# Mutating a minibinder against a CBS domain protein

The target is a CBS domain containing protein from Pseudomonadota.

Target sequence: MLASLKVKDYMNGTKLTFTPEMEIRRAIHQLIEFKISGAPVIDQRGNMIGFLSEKDCMQVALNAAYQGEAAGRVEEFMHHGVETIDYEASIIDVADIFLRKAYKCMPVIKENRLVGSITRQGILKALEKTANPDSRKPISSQSTKQTIHVSSPN

Starting binder sequence: MTLRELFERAKREGDAKNTSILAYQAARRGRLDDALEFFDEFFEMEPGPEAEVYRPAYERAREERRARQ

In silico complex, binder last:
Amino acid sequence: MLASLKVKDYMNGTKLTFTPEMEIRRAIHQLIEFKISGAPVIDQRGNMIGFLSEKDCMQVALNAAYQGEAAGRVEEFMHHGVETIDYEASIIDVADIFLRKAYKCMPVIKENRLVGSITRQGILKALEKTANPDSRKPISSQSTKQTIHVSSPN
Amino acid sequence: MTLRELFERAKREGDAKNTSILAYQAARRGRLDDALEFFDEFFEMEPGPEAEVYRPAYERAREERRARQ
């Protein structure tokens, strides 16, 4: 059943991450080049400390227009308090979150480290698996979700 | 617009996120009195524990200002 399928079996690998020290223009270039709407920010210890989105980058553009330069580090523009999901969480937990929030994807954490991302497509793959018994995977137990820190309101 | 003018607008609009950005920008430009004022305003806008992630940047700006005295 869908409730026993785990995030770890349907998540994607990490395609792009930033460091807090990375120059913001480089990060913007990478979002454009990879055609990605945002990416996690990872510190030197491998901890996820924030997320930089296209929306955050719009503020960079506005500041540049007012002040004459688009300069700074990712940590200056990223938002904190990214809601994450545990590696062992059930697909149901993620589906519930996606129904309530306008997230495009969620970072997947194992012991406070980024291990991947889960998308609505990942949930749909899990649904397809349960609708086709010949491809069904073994059922897994439920897990808890976690938040690295509380996000600021947008 | 100047950094001060942007800050005053962010303050009027209750834009805590942009206030934090402007504080970082002021600190990077060596405008340390402004940076500390902007951080102070941000902490008033966001009094919860989540704002503590900004504390190291505030402390760096304060230490840098002290070093220049």

All structures and effects described here come from comparing computed predictions, not from measurement.

## Step 1: N18->Q + S20->R

Both positions lie on helix 2 of the starting binder, our first template. N18 hydrogen bonds to the target's Q59, while S20 has no stable partner. The variant's predicted grip on the target tightens greatly, and it becomes the template.

Q18 only grazes target Q59 and N63, but R20 hydrogen bonds to the target backbone at E75, E76 and M78. Binder K17 gains a salt bridge with target D56, while M1 and R9 leave target Y66. Arginine's ability to reach several backbone carbonyls is a plausible reason, although neither mutation is tested alone.

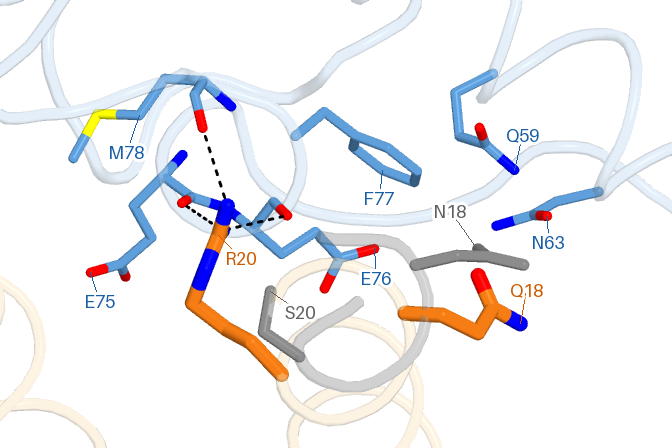
S20->R and N18->Q, with old side chains in gray, new ones in orange, and target Q59, N63 and E75 to M78 in blue. These views use one predicted model apiece and draw its polar contacts as dashes; the discussion ignores those that don't recur across predictions.

## Step 2: R20->V + R29->L + Y54->P

R20 bonds to the target backbone, R29 on the same helix to target Q67, and Y54 on helix 4 to target M78 and H80. Through these mutations, predicted affinity falls sharply, so the template stays.

No reliable binding pose emerges. All three side chains lose their hydrogen bonding groups, and proline may also distort helix 4, but these effects cannot be separated.

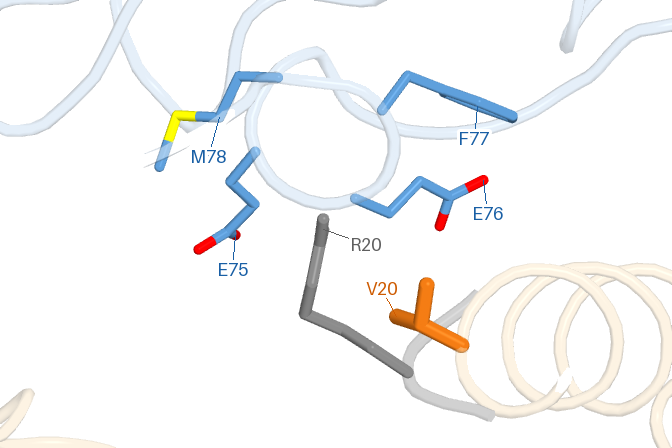
R20->V, superimposed on the template's pose beside target E75 to M78.

## Step 3: Y24->L

Y24, on helix 2, lies against target E75 and E76 and hydrogen bonds to E75. With leucine in its place, affinity is expected to decrease greatly, and tyrosine is kept.

L24 still touches E76 but loses E75, and binder R28, E50 and V53 also lose interactions. Leucine probably lacks the reach, flat ring and hydroxyl needed to engage both glutamates.

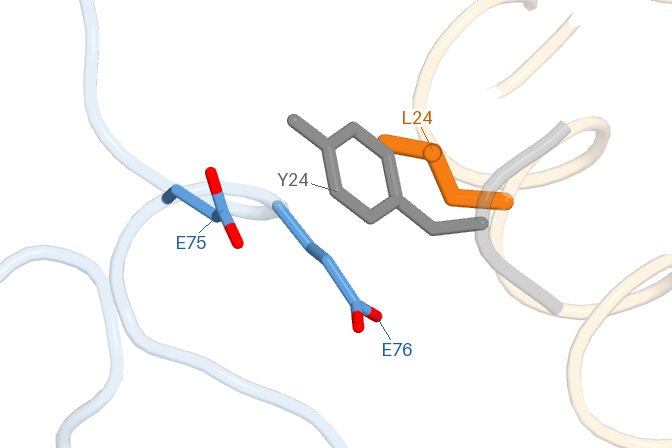
Y24->L next to target E75 and E76.

## Step 4: Q25->R

Q25, on helix 2, only brushes target N63 and Q67. When you put arginine here, predicted affinity rises, and this variant becomes the template.

R25 hydrogen bonds to Q67, while binder R29 gives up its bond to that residue and R28 its bond to the backbone of target A71. The longer side chain may reach Q67 more easily, and its charge should suit nearby target E69.

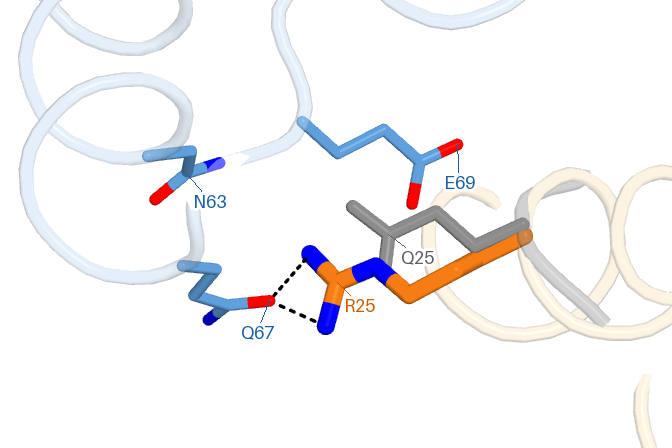
Q25->R with target N63, Q67 and E69.

## Step 5: K17->A

K17, on helix 2, forms a salt bridge with target D56, rests against target F77 and bonds to its backbone. Introducing alanine is predicted to lower binding greatly, so lysine stays.

A17 makes no lasting contact, and binder R20 loses its backbone bond to target E75, although Y54 gains one to target M78. Lysine seems to contribute both a charged tip and a hydrocarbon stem, which a methyl group cannot replace.

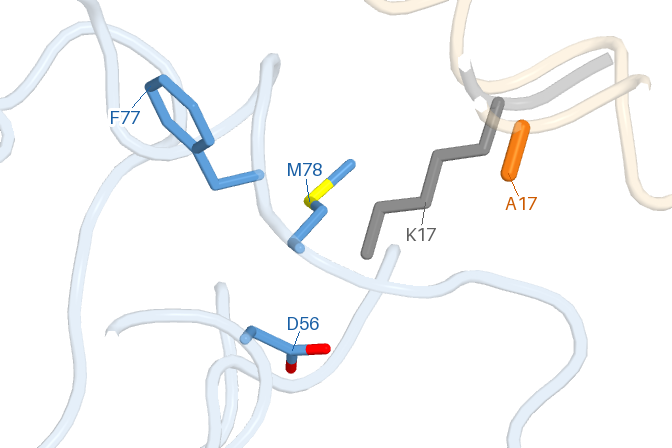
K17->A with target D56, F77 and M78.

## Step 6: D34->E + A61->L

Neither D34 on helix 3 nor A61 on helix 4 is in regular contact with the target. With both mutations present, the binder's modelled hold loosens, and the pair is discarded.

The new residues also stay clear of the target, while binder F42 and Y54 gain contacts with target H80 and M78, respectively. The contacts do not explain the loss.

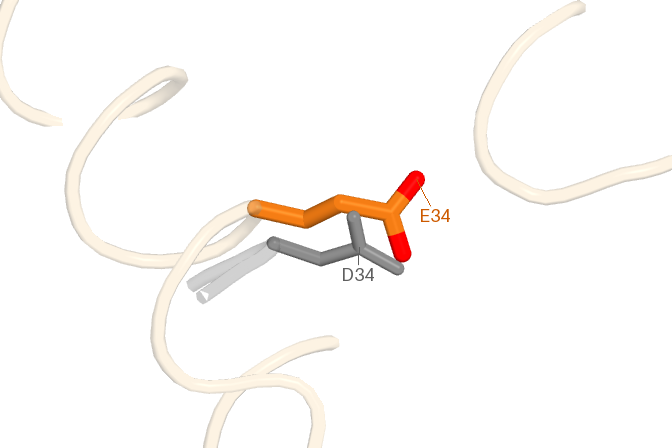
D34->E, with no target residue near enough to draw.

## Step 7: R9->A + F43->L + V53->I

R9 on helix 1 and F43 on helix 3 have no stable target partner, whereas V53 on helix 4 rests on target I49. This variant's predicted grip loosens greatly, leaving the template unchanged.

The binder can no longer be placed with confidence. Replacing R9 or F43 might disturb its own fold, but no single mutation can be blamed.

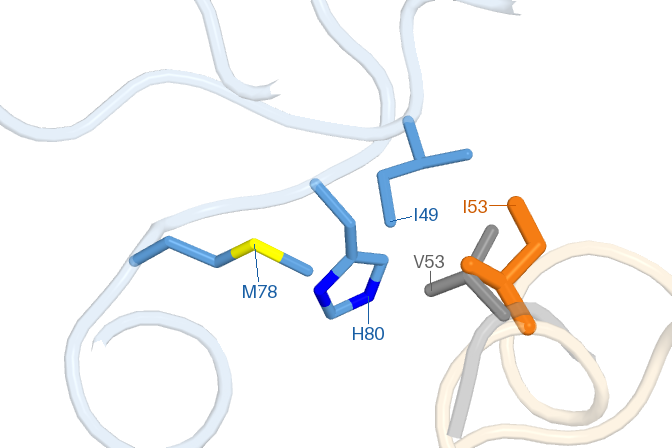
V53->I, overlaid on the template's pose near target I49, M78 and H80.

## Step 8: R25->H + E46->A + Y54->F

R25 hydrogen bonds to target Q67. Loop residue E46 and Y54 both bond to target H80, and Y54 also lies against target M78. When the binder is modified at all three sites, computed affinity falls steeply, and the variant is dropped.

H25 retains a bond to Q67, and F54 still touches M78 and H80, but neither F54 nor A46 bonds to H80. Binder R20 also loses its backbone bond to target E75. Removing the polar partners of H80, or the charge at binder position 25, may account for the decline.

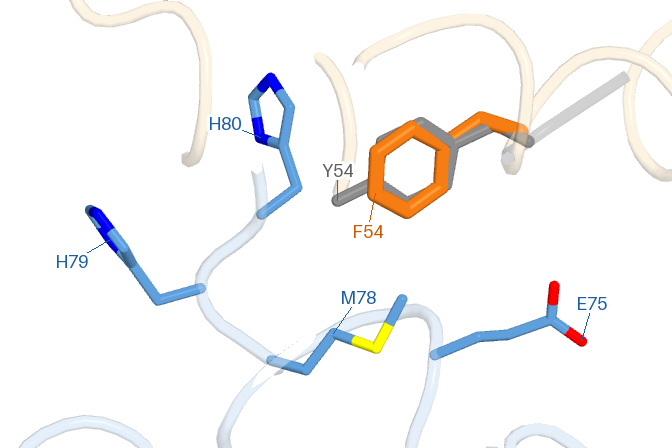
Y54->F with target E75, M78, H79 and H80.

## Step 9: E50->Q + V53->I + R60->S

All three sit on helix 4. E50 touches target G81, V53 touches target I49, and R60 pairs with target E75 while lying close to the like charge of target R73. With these mutations, affinity is expected to increase, and the variant becomes the template.

Q50 now rests on target H80, I53 spans target I49 and M78, and S60 is out of contact. Binder R25 gains a salt bridge with target E69, Y54 trades packing against M78 for a backbone bond to E75, and E46 loses its bond to H80.

Fuller hydrophobic packing and relief of charge repulsion could both contribute. V53->I also appeared in step 7, which suggests that its companions caused that loss.

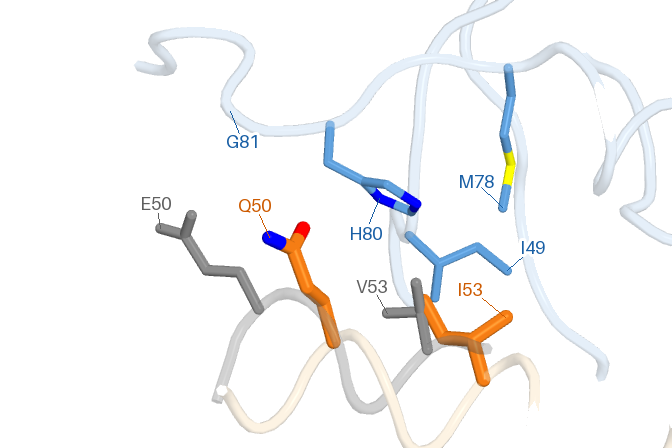
V53->I and E50->Q with target I49, M78, H80 and G81.

## Step 10: K17->E + R20->S + R25->A

K17 pairs with target D56, R20 bonds to the target backbone at E76 and M78, and R25 engages target N63, Q67 and E69. When you put all three mutations into the binder, predicted affinity falls drastically, and none is kept.

There is no trustworthy pose. The likely cause is that helix 2 loses three positive charges, and gains a negative one, opposite an acidic surface.

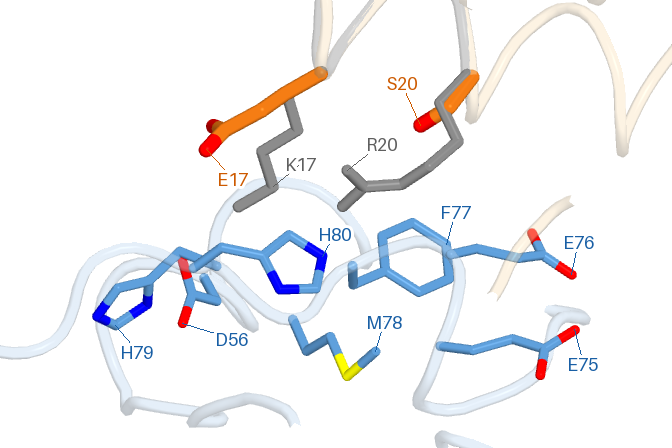
K17->E and R20->S, superimposed on the template's pose with target D56 and E75 to H80.

## Step 11: K17->E + R20->L

The mutations again replace the partners of target D56 and the E76 and M78 backbone, this time leaving binder R25 alone. Introducing them is predicted to lower binding severely, so the template stands.

Again the complex is too uncertain to interpret. Glutamate would be expected to repel D56, and leucine's side chain cannot donate hydrogen bonds. Keeping R25 is evidently not enough.

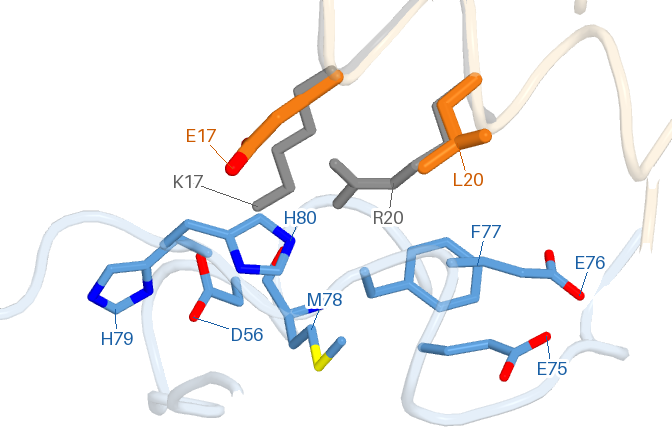
K17->E and R20->L, overlaid on the template's pose with target D56 and E75 to H80.

## Step 12: L6->V + Y24->R

L6, on helix 1, leans on target Q67, and Y24 covers target E75 and E76. With this pair present, the modelled hold loosens greatly, and the template is retained.

No dependable pose is found. Arginine might seem a good match for two glutamates, but the site may need a ring more than a charge. The shorter V6 could also contribute.

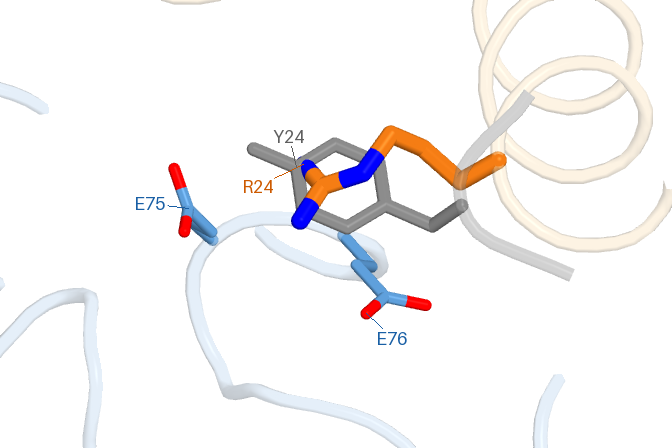
Y24->R with target E75 and E76.

## Step 13: Y24->Q

Here only Y24 changes, with its bond to target E75 and its packing against E75 and E76. The predicted grip of the glutamine variant loosens sharply, so tyrosine remains.

The model finds no convincing placement. Together with the leucine result, this suggests that neither a polar group nor hydrophobic bulk suffices alone. Tyrosine supplies both on a rigid frame.

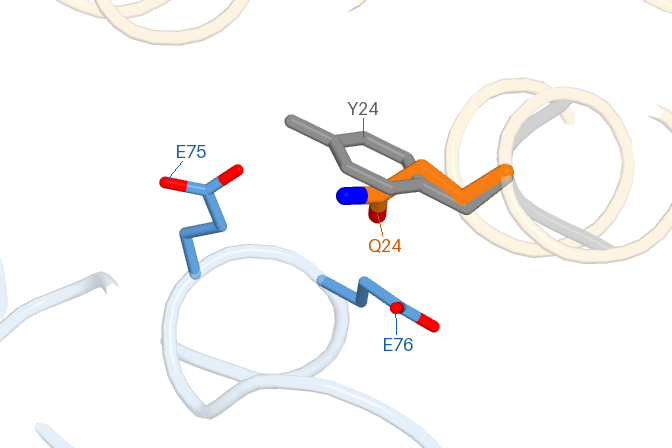
Y24->Q, superimposed on the template's pose beside target E75 and E76.

## Step 14: I21->T

I21, on helix 2, nestles against target Q59 and F77. Through this single mutation, computed affinity falls greatly, and isoleucine is kept.

T21 retains F77 and bonds to the backbone of target E76, but loses Q59. Although new contacts form at target H79 and H80, binder Y24 and R25 lose their bonds to target E75 and N63. The larger, nonpolar isoleucine probably seats the helix better for its neighbours.

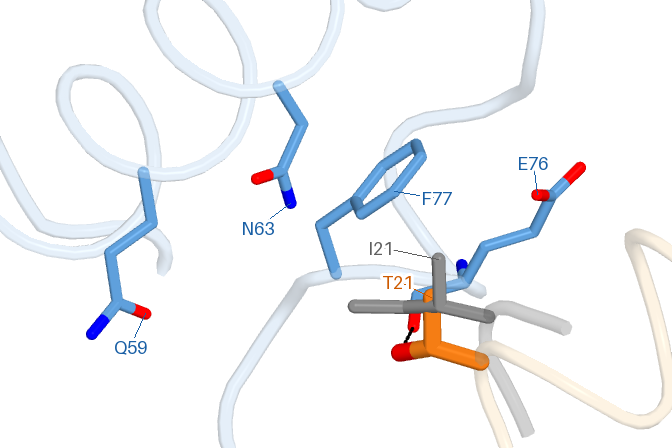
I21->T with target Q59, N63, E76 and F77.

## Step 15: R4->E

R4, on helix 1, makes no persistent contact with the target. If its charge is reversed, predicted affinity stays about the same, and the template keeps R4.

E4 finds no target partner either, which probably explains the tolerance.

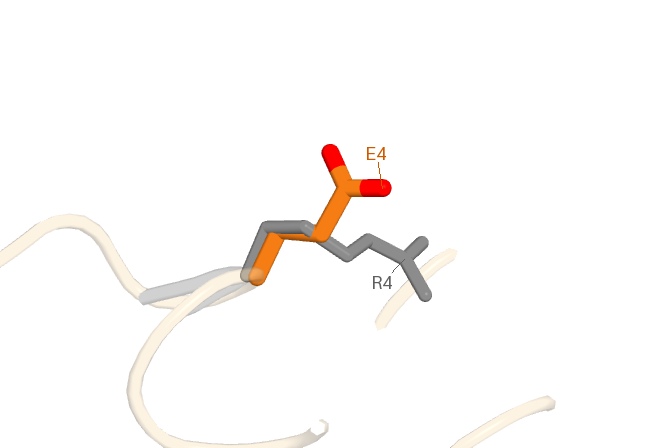
R4->E, with no target residue close enough to show.

## Step 16: R20->N + I21->M + R28->W

On helix 2, R20 bonds to the target backbone and I21 touches target Q59 and F77. R28 forms salt bridges with target E69 and E76 and rests on target A71. When you make all three mutations, modelled affinity falls steeply, and they are discarded.

No pose is reliable enough to read. Asparagine has less reach, methionine is more flexible and tryptophan cannot form salt bridges, so any of them could be responsible.

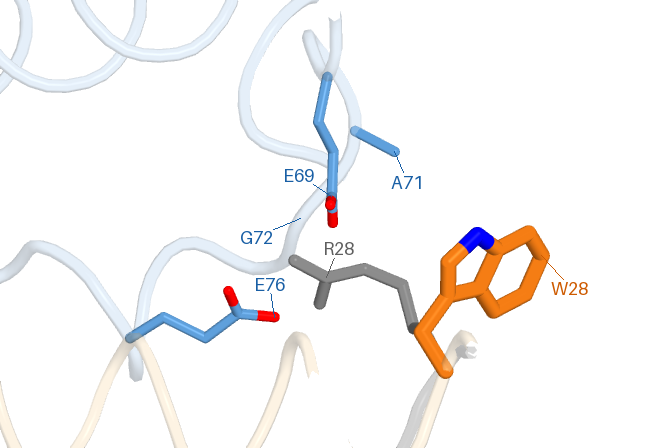
R28->W, overlaid on the template's pose with target E69, A71, G72 and E76.

## Step 17: D34->E + P56->Q

D34 on helix 3 and P56 on helix 4 both lack a stable target contact. Introducing this pair is predicted to lower binding greatly, so the template stays.

The binder's placement becomes uncertain, and direct contacts offer no explanation. An effect on its fold is possible. D34->E was also part of the loss in step 6, but is untested alone.

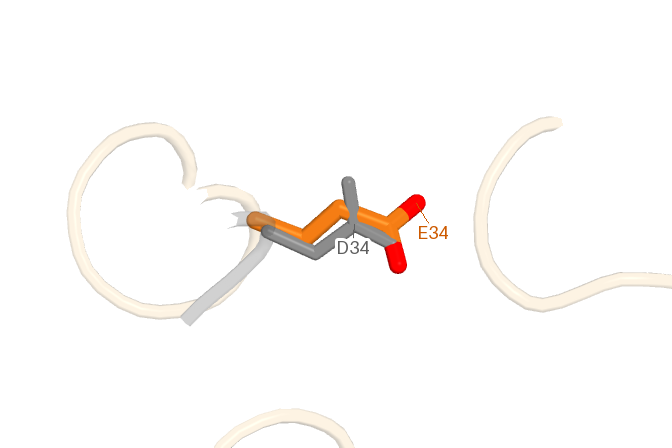
D34->E, superimposed on the template's pose, with no target residue near enough to draw.

## Step 18: L6->T + R28->Y + I53->G

L6 touches target Q67, R28 bridges target E69 and E76, and I53 covers target I49 and M78. With these mutations present, the predicted hold loosens greatly, and the variant is dropped.

No credible complex results. Tyrosine lacks the charge for the salt bridges, while glycine removes a packing side chain and tends to destabilise helices. Several losses may therefore add up.

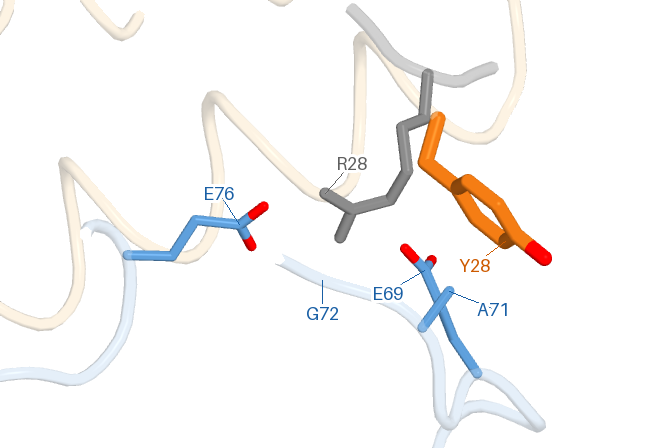
R28->Y, overlaid on the template's pose with target E69, A71, G72 and E76.

## What the target wants from a binder

The best design is the template from step 9, predicted to bind far better than the start. It carries N18->Q + S20->R + Q25->R + E50->Q + V53->I + R60->S.

Final binder sequence: MTLRELFERAKREGDAKQTRILAYRAARRGRLDDALEFFDEFFEMEPGPQAEIYRPAYESAREERRARQ

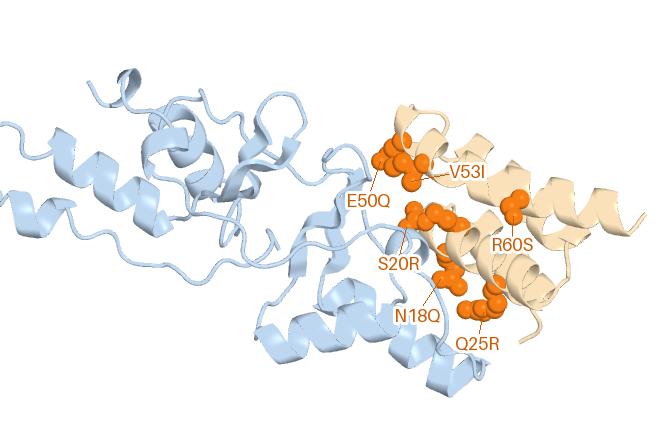
The final complex, with the target in pale blue, the binder in pale orange and side chains that differ from the start as orange spheres.

The predictions favor long, positive side chains along binder helix 2. K17 pairs with target D56, R20 reaches the target backbone at E76 and M78, and R25, R28 and R29 surround target E69, with R28 also reaching E76. Between these charges, they favor a nonpolar isoleucine at 21 against target Q59 and F77, and a tyrosine at 24 over target E75 and E76. Single mutations support the choices at 17, 21, 24 and 25, while the others rest on combined mutations and modelled contacts.

On helix 4, the favored design places Q50 and the hydrogen bonding Y54 against target H80, and a hydrophobic I53 over target I49 and M78. A small, neutral S60 avoids placing a positive charge near target R73.

The predictions disfavor removing or reversing the positive charges of helix 2, putting a small polar residue at 21, or replacing the ring at 24. Combinations that strip the hydroxyl from 54 or add proline or glycine to the contact face of helix 4 also fare poorly. Positions outside the interface need care too: R4->E is tolerated, but both pairs containing D34->E weaken predicted binding.